# Shaping a nanobody against a helical coiled-coil protein

Target, a coiled coil domain-containing protein from a Myxococcales bacterium: MTDLNEKIQEELDELRGLRDDLKVQVHLGKLEAQERFEQAEKSWAHVEGKLKVLANESRESAESVGEALKLTLSEIRDAYRNLRELL

Starting nanobody: QVQLQESGGGLVQAGGSLRLSCAVSGSILSYGVNDWYRQAPGKQRELVASLNHSGRTVYADSVKGRFTITRDNAKNTVYLQMNSLKPEDTAVYYCHADIPINPRFFIYQDYWGQGTQVTVSS

Structure prediction before any mutation:
């Protein structure tokens, strides 16, 4: 649990940094890049919901929600990688 | 509640310099993006400069090499140094922040200042 939370927090910090970098770059990008960035922003709402569950739920719920969270973070990471290629 | 307050605008001759300041209250500058925009009469608002927490910047082509955006976290303030000013730089300049409300949760919100007038005379 402690190692899992630490790994998730590290990935969140990394993705937050990537988000901030891409936000700066899409100001100068084509409309397509701006649209892809906005789509990834919607996925962050799902991350937030799962983080709230992890903060308040039992250990059994936390395991399944933790796996779903990893998938959502992977999707966001892929979206950012693809967006960075367009820029 | 987060508030952004611009200062440092005014009248300056072409070739001169001004330094705009944007004081942020109600939040500590951390993650996020800080920007300067400008709007000249009859024109759409345009991005001038953007800066993130790690120091990455972008500038509009029209201001590259003349303007510099910086941030002073200790003073919770964002700056725009404007050198070699031209009459075309005449506009209302707006400070903008796209920053997280709560660093534990991933909610970003946009905040705008009221604007400060910069007038460059020939």
């Amino acid at each position: 649990m402690t190692d899992l939370n630490e790994k998730i927090q590290e990935e969140l910090d990394e993705l937050r940094g990537l988000r901030d970098d891409l936000k700066v770059q899409v100001h100068l990008g084509k409309l397509e890049a701006q649209e892809r960035f906005e789509q990834a922003e919607k996925s962050w709402a799902h991350v937030e919901g799962k983080l709230k569950v992890l903060a308040n739920e039992s250990r059994e719920s936390a395991e399944s929600v933790g796996e779903a969270l990893k998938l959502t973070l992977s999707e966001i990471r892929d979206a950012y990688r693809n967006l960075r290629e367009l820029l | 509640q987060v508030q952004l307050q611009e200062s440092g605008g005014g009248l300056v001759q072409a070739g001169g310099s001004l330094r705009l300041s944007c004081a942020v209250s109600g939040s500590i500058l951390s993650y996020g993006v800080n920007d300067w925009y400008r709007q000249a009469p009859g024109k759409q608002r345009e991005l001038v400069a953007s800066l993130n927490h790690s120091g990455r910047t972008v500038y509009a082509d029209s201001v590259k090499g003349r303007f510099t955006i910086t941030r002073d976290n200790a003073k919770n303030t964002v700056y725009l140094q404007m050198n070699s000013l031209k009459p075309e730089d005449t506009a209302v300049y707006y400070c903008h922040a796209d920053i997280p409300i709560n660093p534990r949760f991933f909610i970003y919100q946009d905040y705008w200042g009221q604007g400060t007038q910069v007038t460059v005379s020939s």

The site was a helical surface. The target's charged Arg16, Arg19, Asp20, Asp21 and Lys23 lay beside a greasier patch around Val24 and Leu28, with Trp44 and Glu48 on another helical stretch. Numbering runs sequentially along each chain, not by an antibody scheme.

All structures and binding outcomes here were computed, not measured. Each round altered the parent sequence, meaning the best nanobody up to that point.

## Round 1: R56I and F106Y

Predicted affinity following R56I and F106Y turned out lower. In the parent, Arg56 of CDR2 formed a salt bridge with the target's Asp21, which isoleucine cannot do, while Phe106 of CDR3 rested against the target's Arg16, Arg19 and Trp44. The variant had no reliable pose, and the two effects could not be separated.

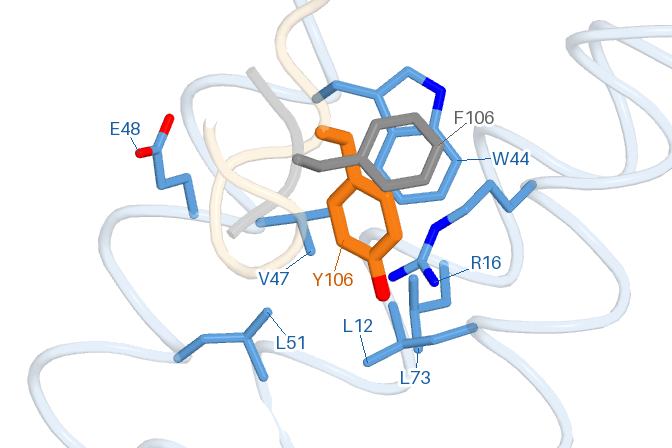
F106Y overlaid on the parent pose near target Arg16, Trp44 and Leu51, with the old side chain gray, the new one orange and target residues blue. Each close-up shows one of several predicted models, with close polar atoms joined by dashes; the text follows the consensus of the predictions, so the two can differ.

## Round 2: V58N

Binding under V58N was predicted to be impaired. Val58 of CDR2 had nestled against the target's Val24 and Leu28. The variant could not be placed with confidence, but a polar amide would plausibly be a poor partner for those hydrocarbon side chains.

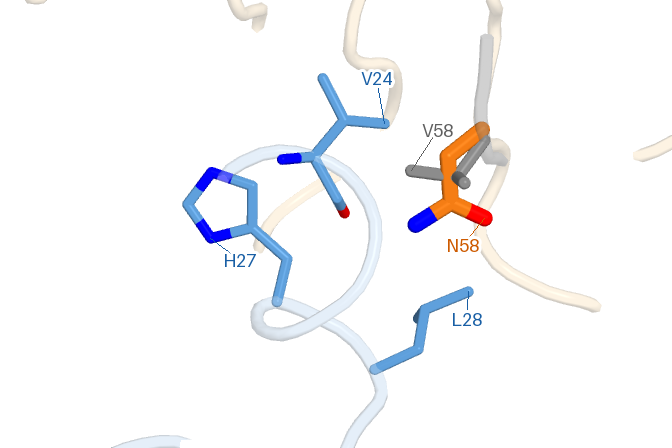
V58N overlaid on the parent pose beside target Val24, His27 and Leu28.

## Round 3: P103R and F106Y

Together, P103R and F106Y were an affinity-reducing change in the prediction. The backbone of Pro103, in CDR3, had hydrogen-bonded to the target's Arg16. Arginine would loosen the loop and bring like charges together, though with Phe106 also changed and the pose uncertain, its share was unknown.

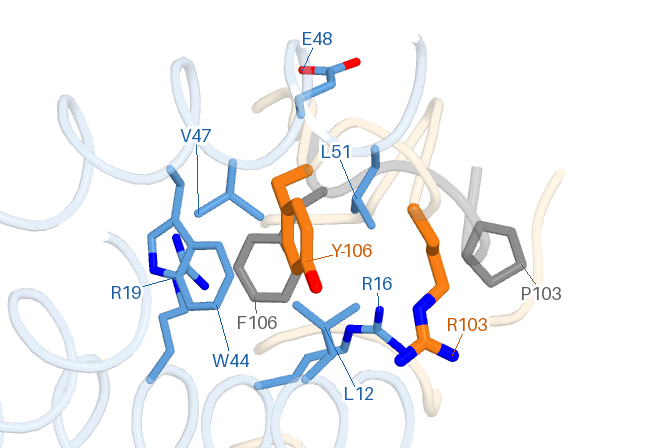
P103R and F106Y overlaid on the parent pose near target Arg16, Arg19 and Trp44.

## Round 4: F106Y

After F106Y alone, the expected affinity was lower. One added hydroxyl was thus enough to cost the nanobody a dependable pose. The ring's place beside the target's Trp44 and arginine side chains may have offered that polar group neither room nor a partner.

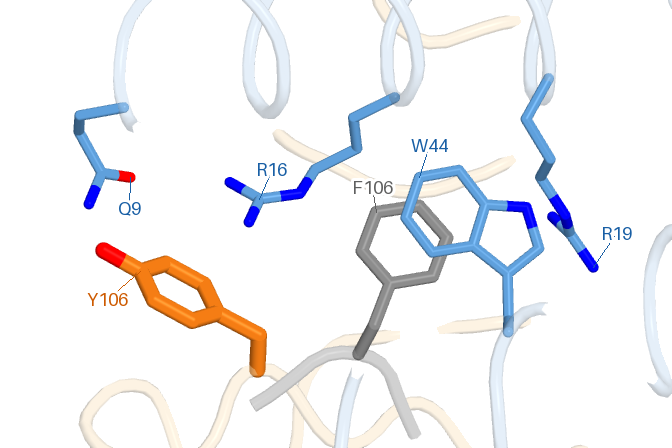
F106Y overlaid on the parent pose among target Gln9, Arg16, Arg19 and Trp44.

## Round 5: H53S and F106Y

Pairing H53S with F106Y lowered the computed affinity. His53 of CDR2 had both leaned on the target's Asp20 and hydrogen-bonded to it, and serine has less reach. No clear pose emerged, but since F106Y was unfavorable by itself, the round said little about position 53.

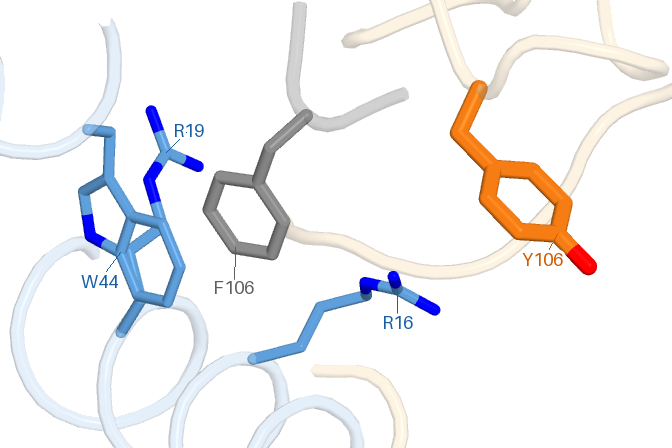
F106Y overlaid on the parent pose near target Arg16, Arg19 and Trp44.

## Round 6: G32S

The G32S variant showed reduced predicted binding. Gly32 of CDR1 had hydrogen-bonded to the target's Asp20 through its backbone. Such a close approach may have required the absence of a side chain, or a conformation suited to glycine; the variant's pose was too uncertain to tell.

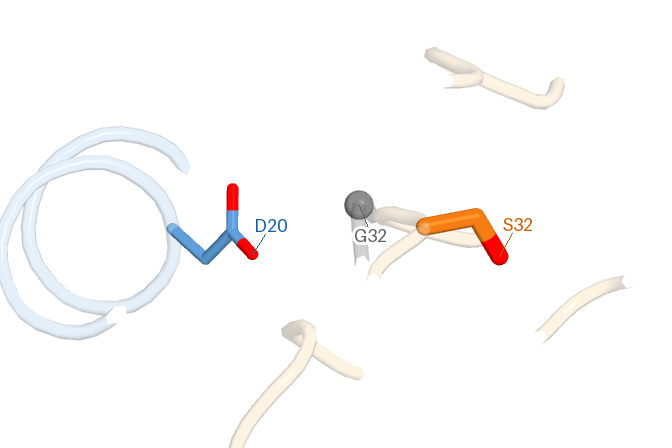
G32S overlaid on the parent pose next to target Asp20.

## Round 7: G32Y and T57F

Modelled affinity following G32Y and T57F turned out lower, without a trustworthy pose. Thr57 of CDR2 had only grazed the target's Val24. Tyrosine at position 32 would crowd the approach to the target's Asp20 even more than serine, making it the likelier, though unproven, cause.

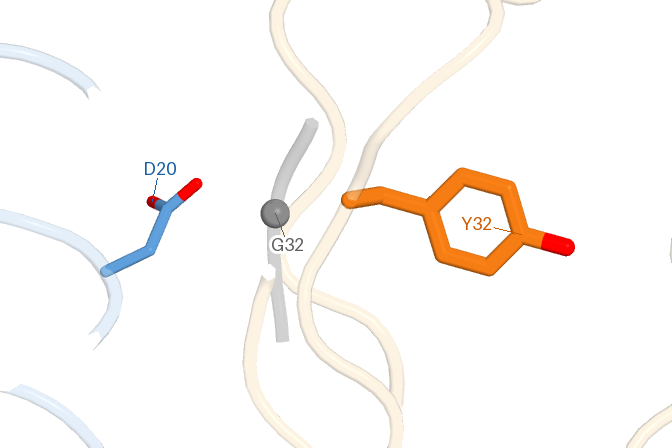
G32Y overlaid on the parent pose next to target Asp20.

## Round 8: V33T and D98M

Predicted binding under V33T and D98M was impaired. Val33 of CDR1 had fitted against the target's Asp20, Lys23 and Val24, while Asp98 of CDR3 formed salt bridges with its Arg19 and Lys23. Either polarity at the first position or lost charge at the second could have explained why the complex became uncertain.

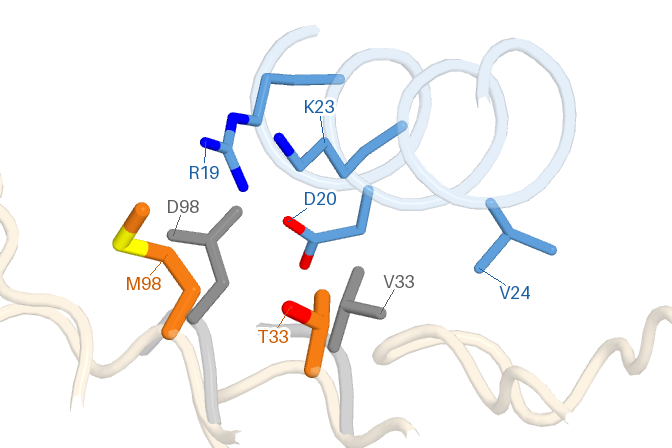
V33T and D98M overlaid on the parent pose facing target Arg19, Asp20, Lys23 and Val24.

## Round 9: V58T

For the modelled complex, V58T was an affinity-reducing change and left no convincing pose. Threonine keeps valine's shape but exchanges a methyl for a hydroxyl. Alongside V58N, this suggested that the target's Val24 and Leu28 called for a nonpolar neighbor.

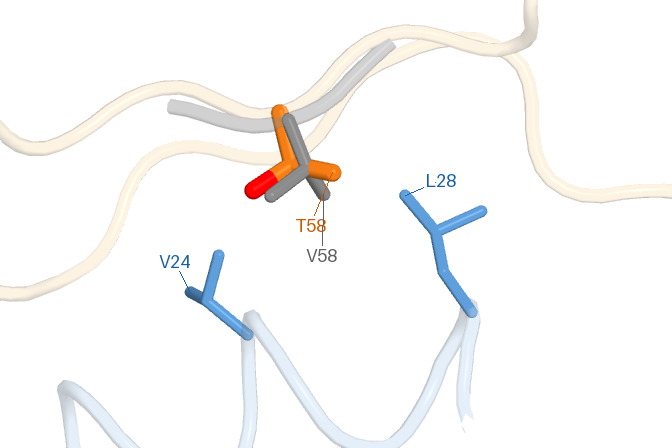
V58T overlaid on the parent pose beside target Val24 and Leu28.

## Round 10: V58I and Y108E

After V58I and Y108E, the predicted affinity was lower and the pose unresolved. Tyr108 of CDR3 had lain across the target's Arg19 and Asp20, hydrogen-bonding to the latter. Glutamate would remove that ring and might repel the aspartate. Isoleucine kept position 58 nonpolar but added bulk, so it too could have contributed.

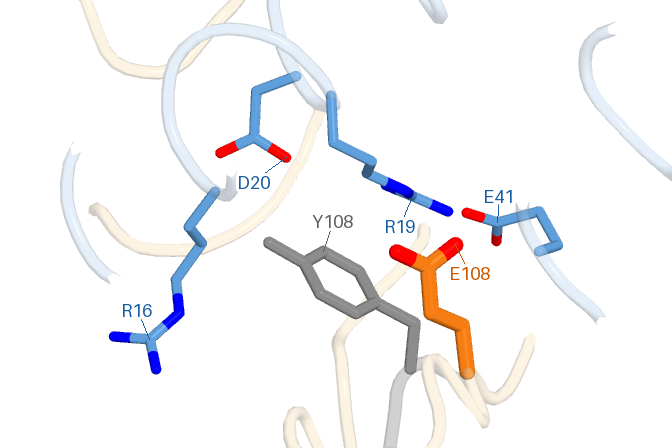
Y108E overlaid on the parent pose near target Arg16, Arg19, Asp20 and Glu41.

## Round 11: L51Y and V58I

Combining L51Y with V58I lowered the expected affinity. Leu51 of CDR2 had scarcely reached the target's Val24, so its contacts offered no explanation, and the variant gave no firm pose. Isoleucine might have been too large at position 58, but it was never tested alone. The starting sequence remained the parent.

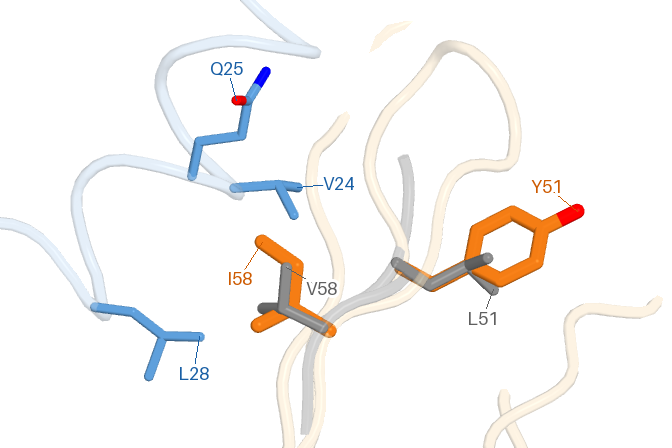
L51Y and V58I overlaid on the parent pose near target Val24, Gln25 and Leu28.

## Round 12: N52S

The N52S variant showed greatly improved predicted binding. Asn52 of CDR2 had touched the target's Asp20 and hydrogen-bonded to Asp21. Serine kept that bond and fitted against both aspartates. The nanobody's Ser54 also gained a hydrogen bond to Asp21, although Arg56 lost its salt bridge there.

The shorter side chain probably let the loop settle more snugly on the acidic pair. This variant became the parent sequence.

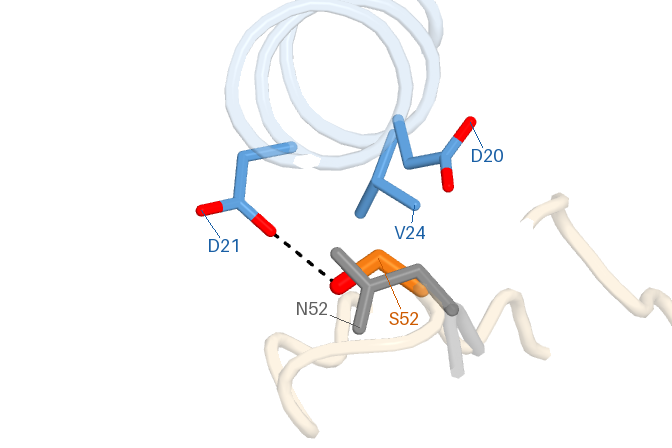
N52S beside target Asp20, Asp21 and Val24.

## Round 13: S54R and F105T

Computed affinity following S54R and F105T turned out higher. In CDR2, Arg54 replaced serine's hydrogen bond to the target's Asp21 with a salt bridge and also lay against its Gly17. In CDR3, Thr105 gave up phenylalanine's packing against the target's Leu51 and Lys52, kept a backbone bond to Arg16 and added a hydrogen bond to Glu48.

Elsewhere, the nanobody's Asp35 gained a hydrogen bond to the target's His27, and His53 re-engaged Asp20. Tyr31 lost contact with the target's Asp13, Phe106 with Arg19, and Asp98 its salt bridge to Lys23. Both new side chains suited acidic partners, but neither could be credited alone. Both were carried into the new parent.

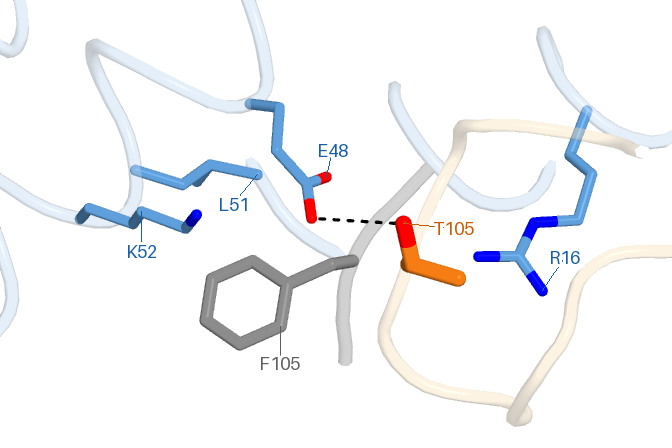
F105T among target Arg16, Glu48, Leu51 and Lys52.

## Round 14: G32A and T105P

Binding under G32A and T105P was predicted to be severely impaired, with no credible pose. Proline would remove Thr105's hydroxyl and constrain the backbone near the target's Glu48 and Arg16. Alanine, like serine and tyrosine earlier, added bulk where Gly32 approached the target's Asp20. Either could have been responsible.

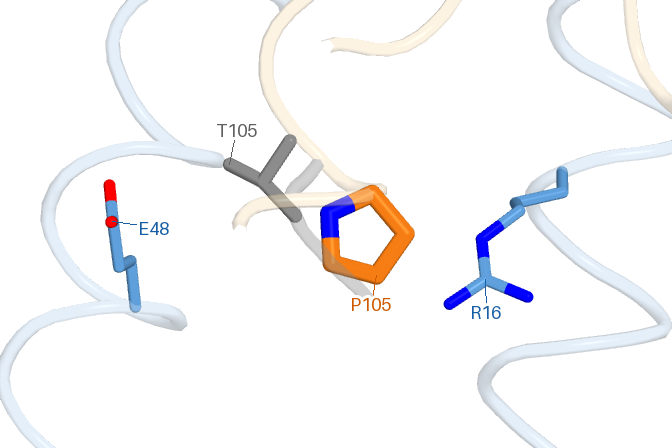
T105P near target Arg16 and Glu48.

## Round 15: S50E

In the prediction, S50E was a strongly affinity-reducing change. Ser50 of CDR2 had sat against the target's Val24 while hydrogen-bonding to His27. The variant could not be positioned reliably, probably because a long, charged side chain did not fit this close, partly nonpolar space.

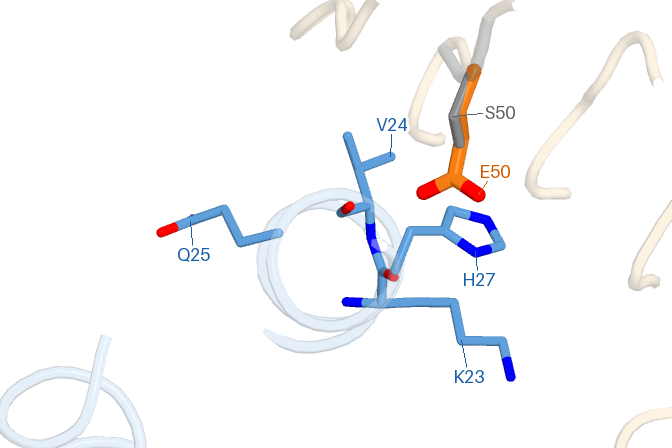
S50E overlaid on the parent pose near target Lys23, Val24, Gln25 and His27.

## Round 16: L51F and Y59F

After L51F and Y59F, the modelled affinity was about the same. Before and after, these CDR2 positions only brushed the target's Val24 and Leu28, respectively, which probably explained the tolerance. The nanobody's Ser52 lost its packing against the target's Asp21, and the parent was retained.

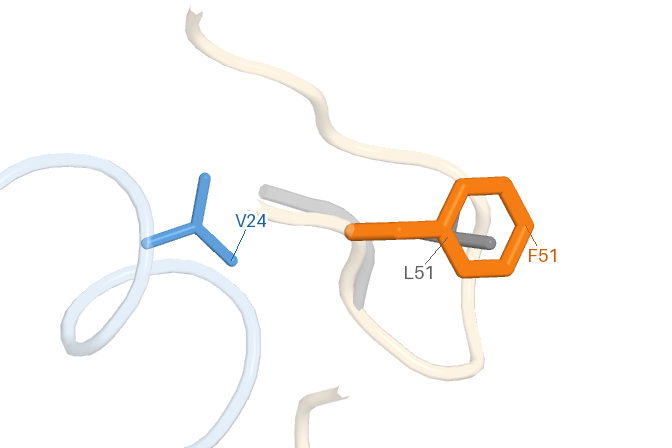
L51F near target Val24.

## Round 17: Y31I and D35H

Introducing Y31I and D35H lowered the predicted affinity. Ile31 of CDR1 still rested on the target's Arg16, as tyrosine had. His35, however, made only a glancing contact with the target's His27, to which Asp35 had hydrogen-bonded. That lost bond was the more visible cause, although the substitutions were not separated.

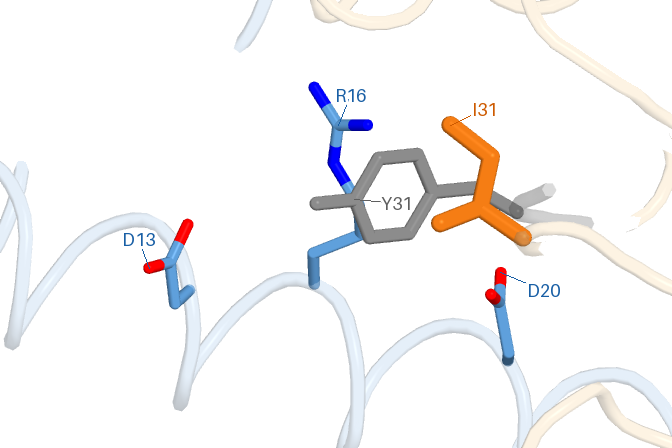
Y31I near target Asp13, Arg16 and Asp20.

## Round 18: P103F

The P103F variant showed essentially unchanged predicted binding. Phe103 lost proline's backbone hydrogen bond to the target's Arg16 and hardly touched that residue, while the nanobody's Tyr31 gained a hydrogen bond to the target's Asp13. The changes may have offset each other, and the substitution was not kept.

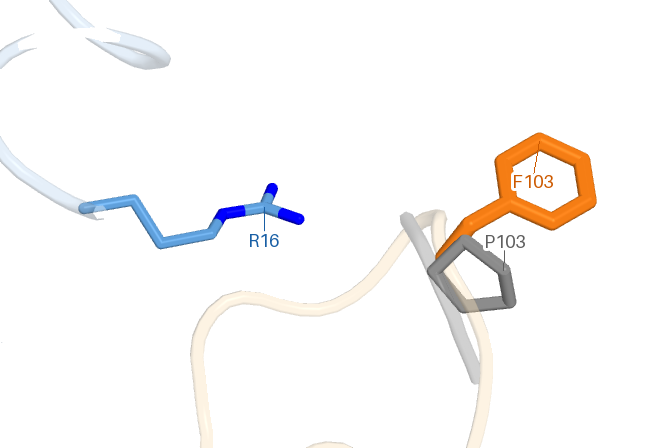
P103F beside target Arg16.

## Round 19: D98Y and Y108F

Expected affinity following D98Y and Y108F turned out far lower. The first removed the charge that paired with the target's Arg19, and the second removed the hydroxyl that bonded to its Asp20. No secure pose remained to distinguish these losses, and the parent stood.

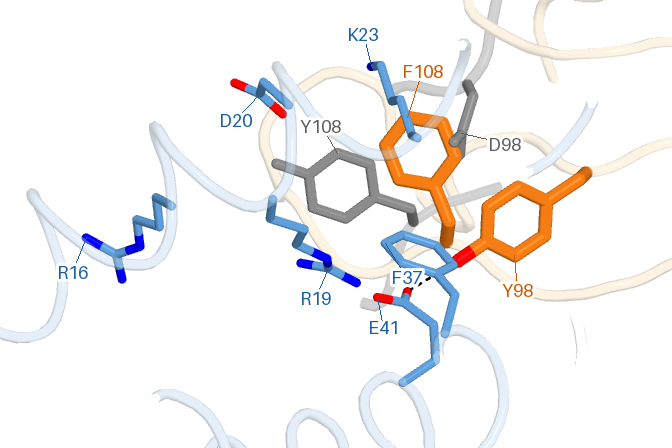
D98Y and Y108F near target Arg16, Arg19, Asp20 and Lys23.

## The resulting design

The best nanobody carried N52S, S54R and F105T. Its interface was modelled with confidence, and its predicted binding was far better than at the start.

Final sequence: QVQLQESGGGLVQAGGSLRLSCAVSGSILSYGVNDWYRQAPGKQRELVASLSHRGRTVYADSVKGRFTITRDNAKNTVYLQMNSLKPEDTAVYYCHADIPINPRTFIYQDYWGQGTQVTVSS

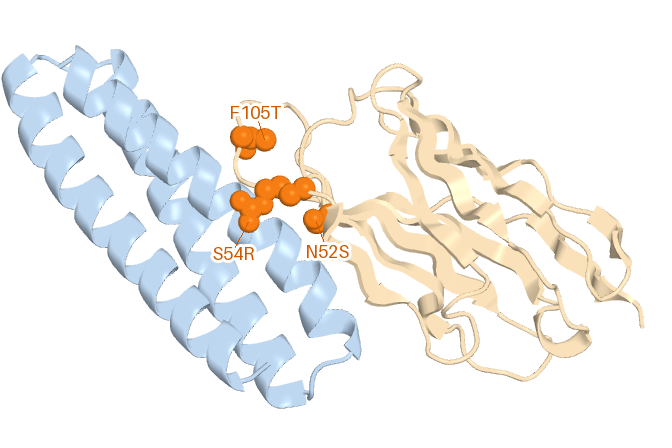
The whole final complex, with the target pale blue, the nanobody pale orange and side chains that differ from the start as orange spheres.

## What the predictions favored

The target's Asp20 and Asp21 lay at the center of the interface. Facing them, the predictions favored a small hydroxyl at nanobody position 52, the clearest single gain, and glycine at 32, supported by hydrogen bonds from His53 and Tyr108. Arg54 against the target's Asp21 and Thr105 against its Glu48 were favored as a pair. The nanobody's Asp98 complemented the target's Arg19, and its Asp35 bonded to His27, although neither was tested alone.

The target's Val24 and Leu28 suited compact neighbors: valine at nanobody positions 33 and 58 and serine at 50. Phenylalanine at 106 finished against the target's Leu12, Arg16, Trp44 and Leu51. Positions 51, 59 and 103 tolerated phenylalanine without benefit.

The predictions argued against a side chain at 32, polarity at 58, glutamate at 50 and a ring hydroxyl at 106. Most unfavorable variants lacked a reliable pose, so these warnings were firmer than the explanations offered for them.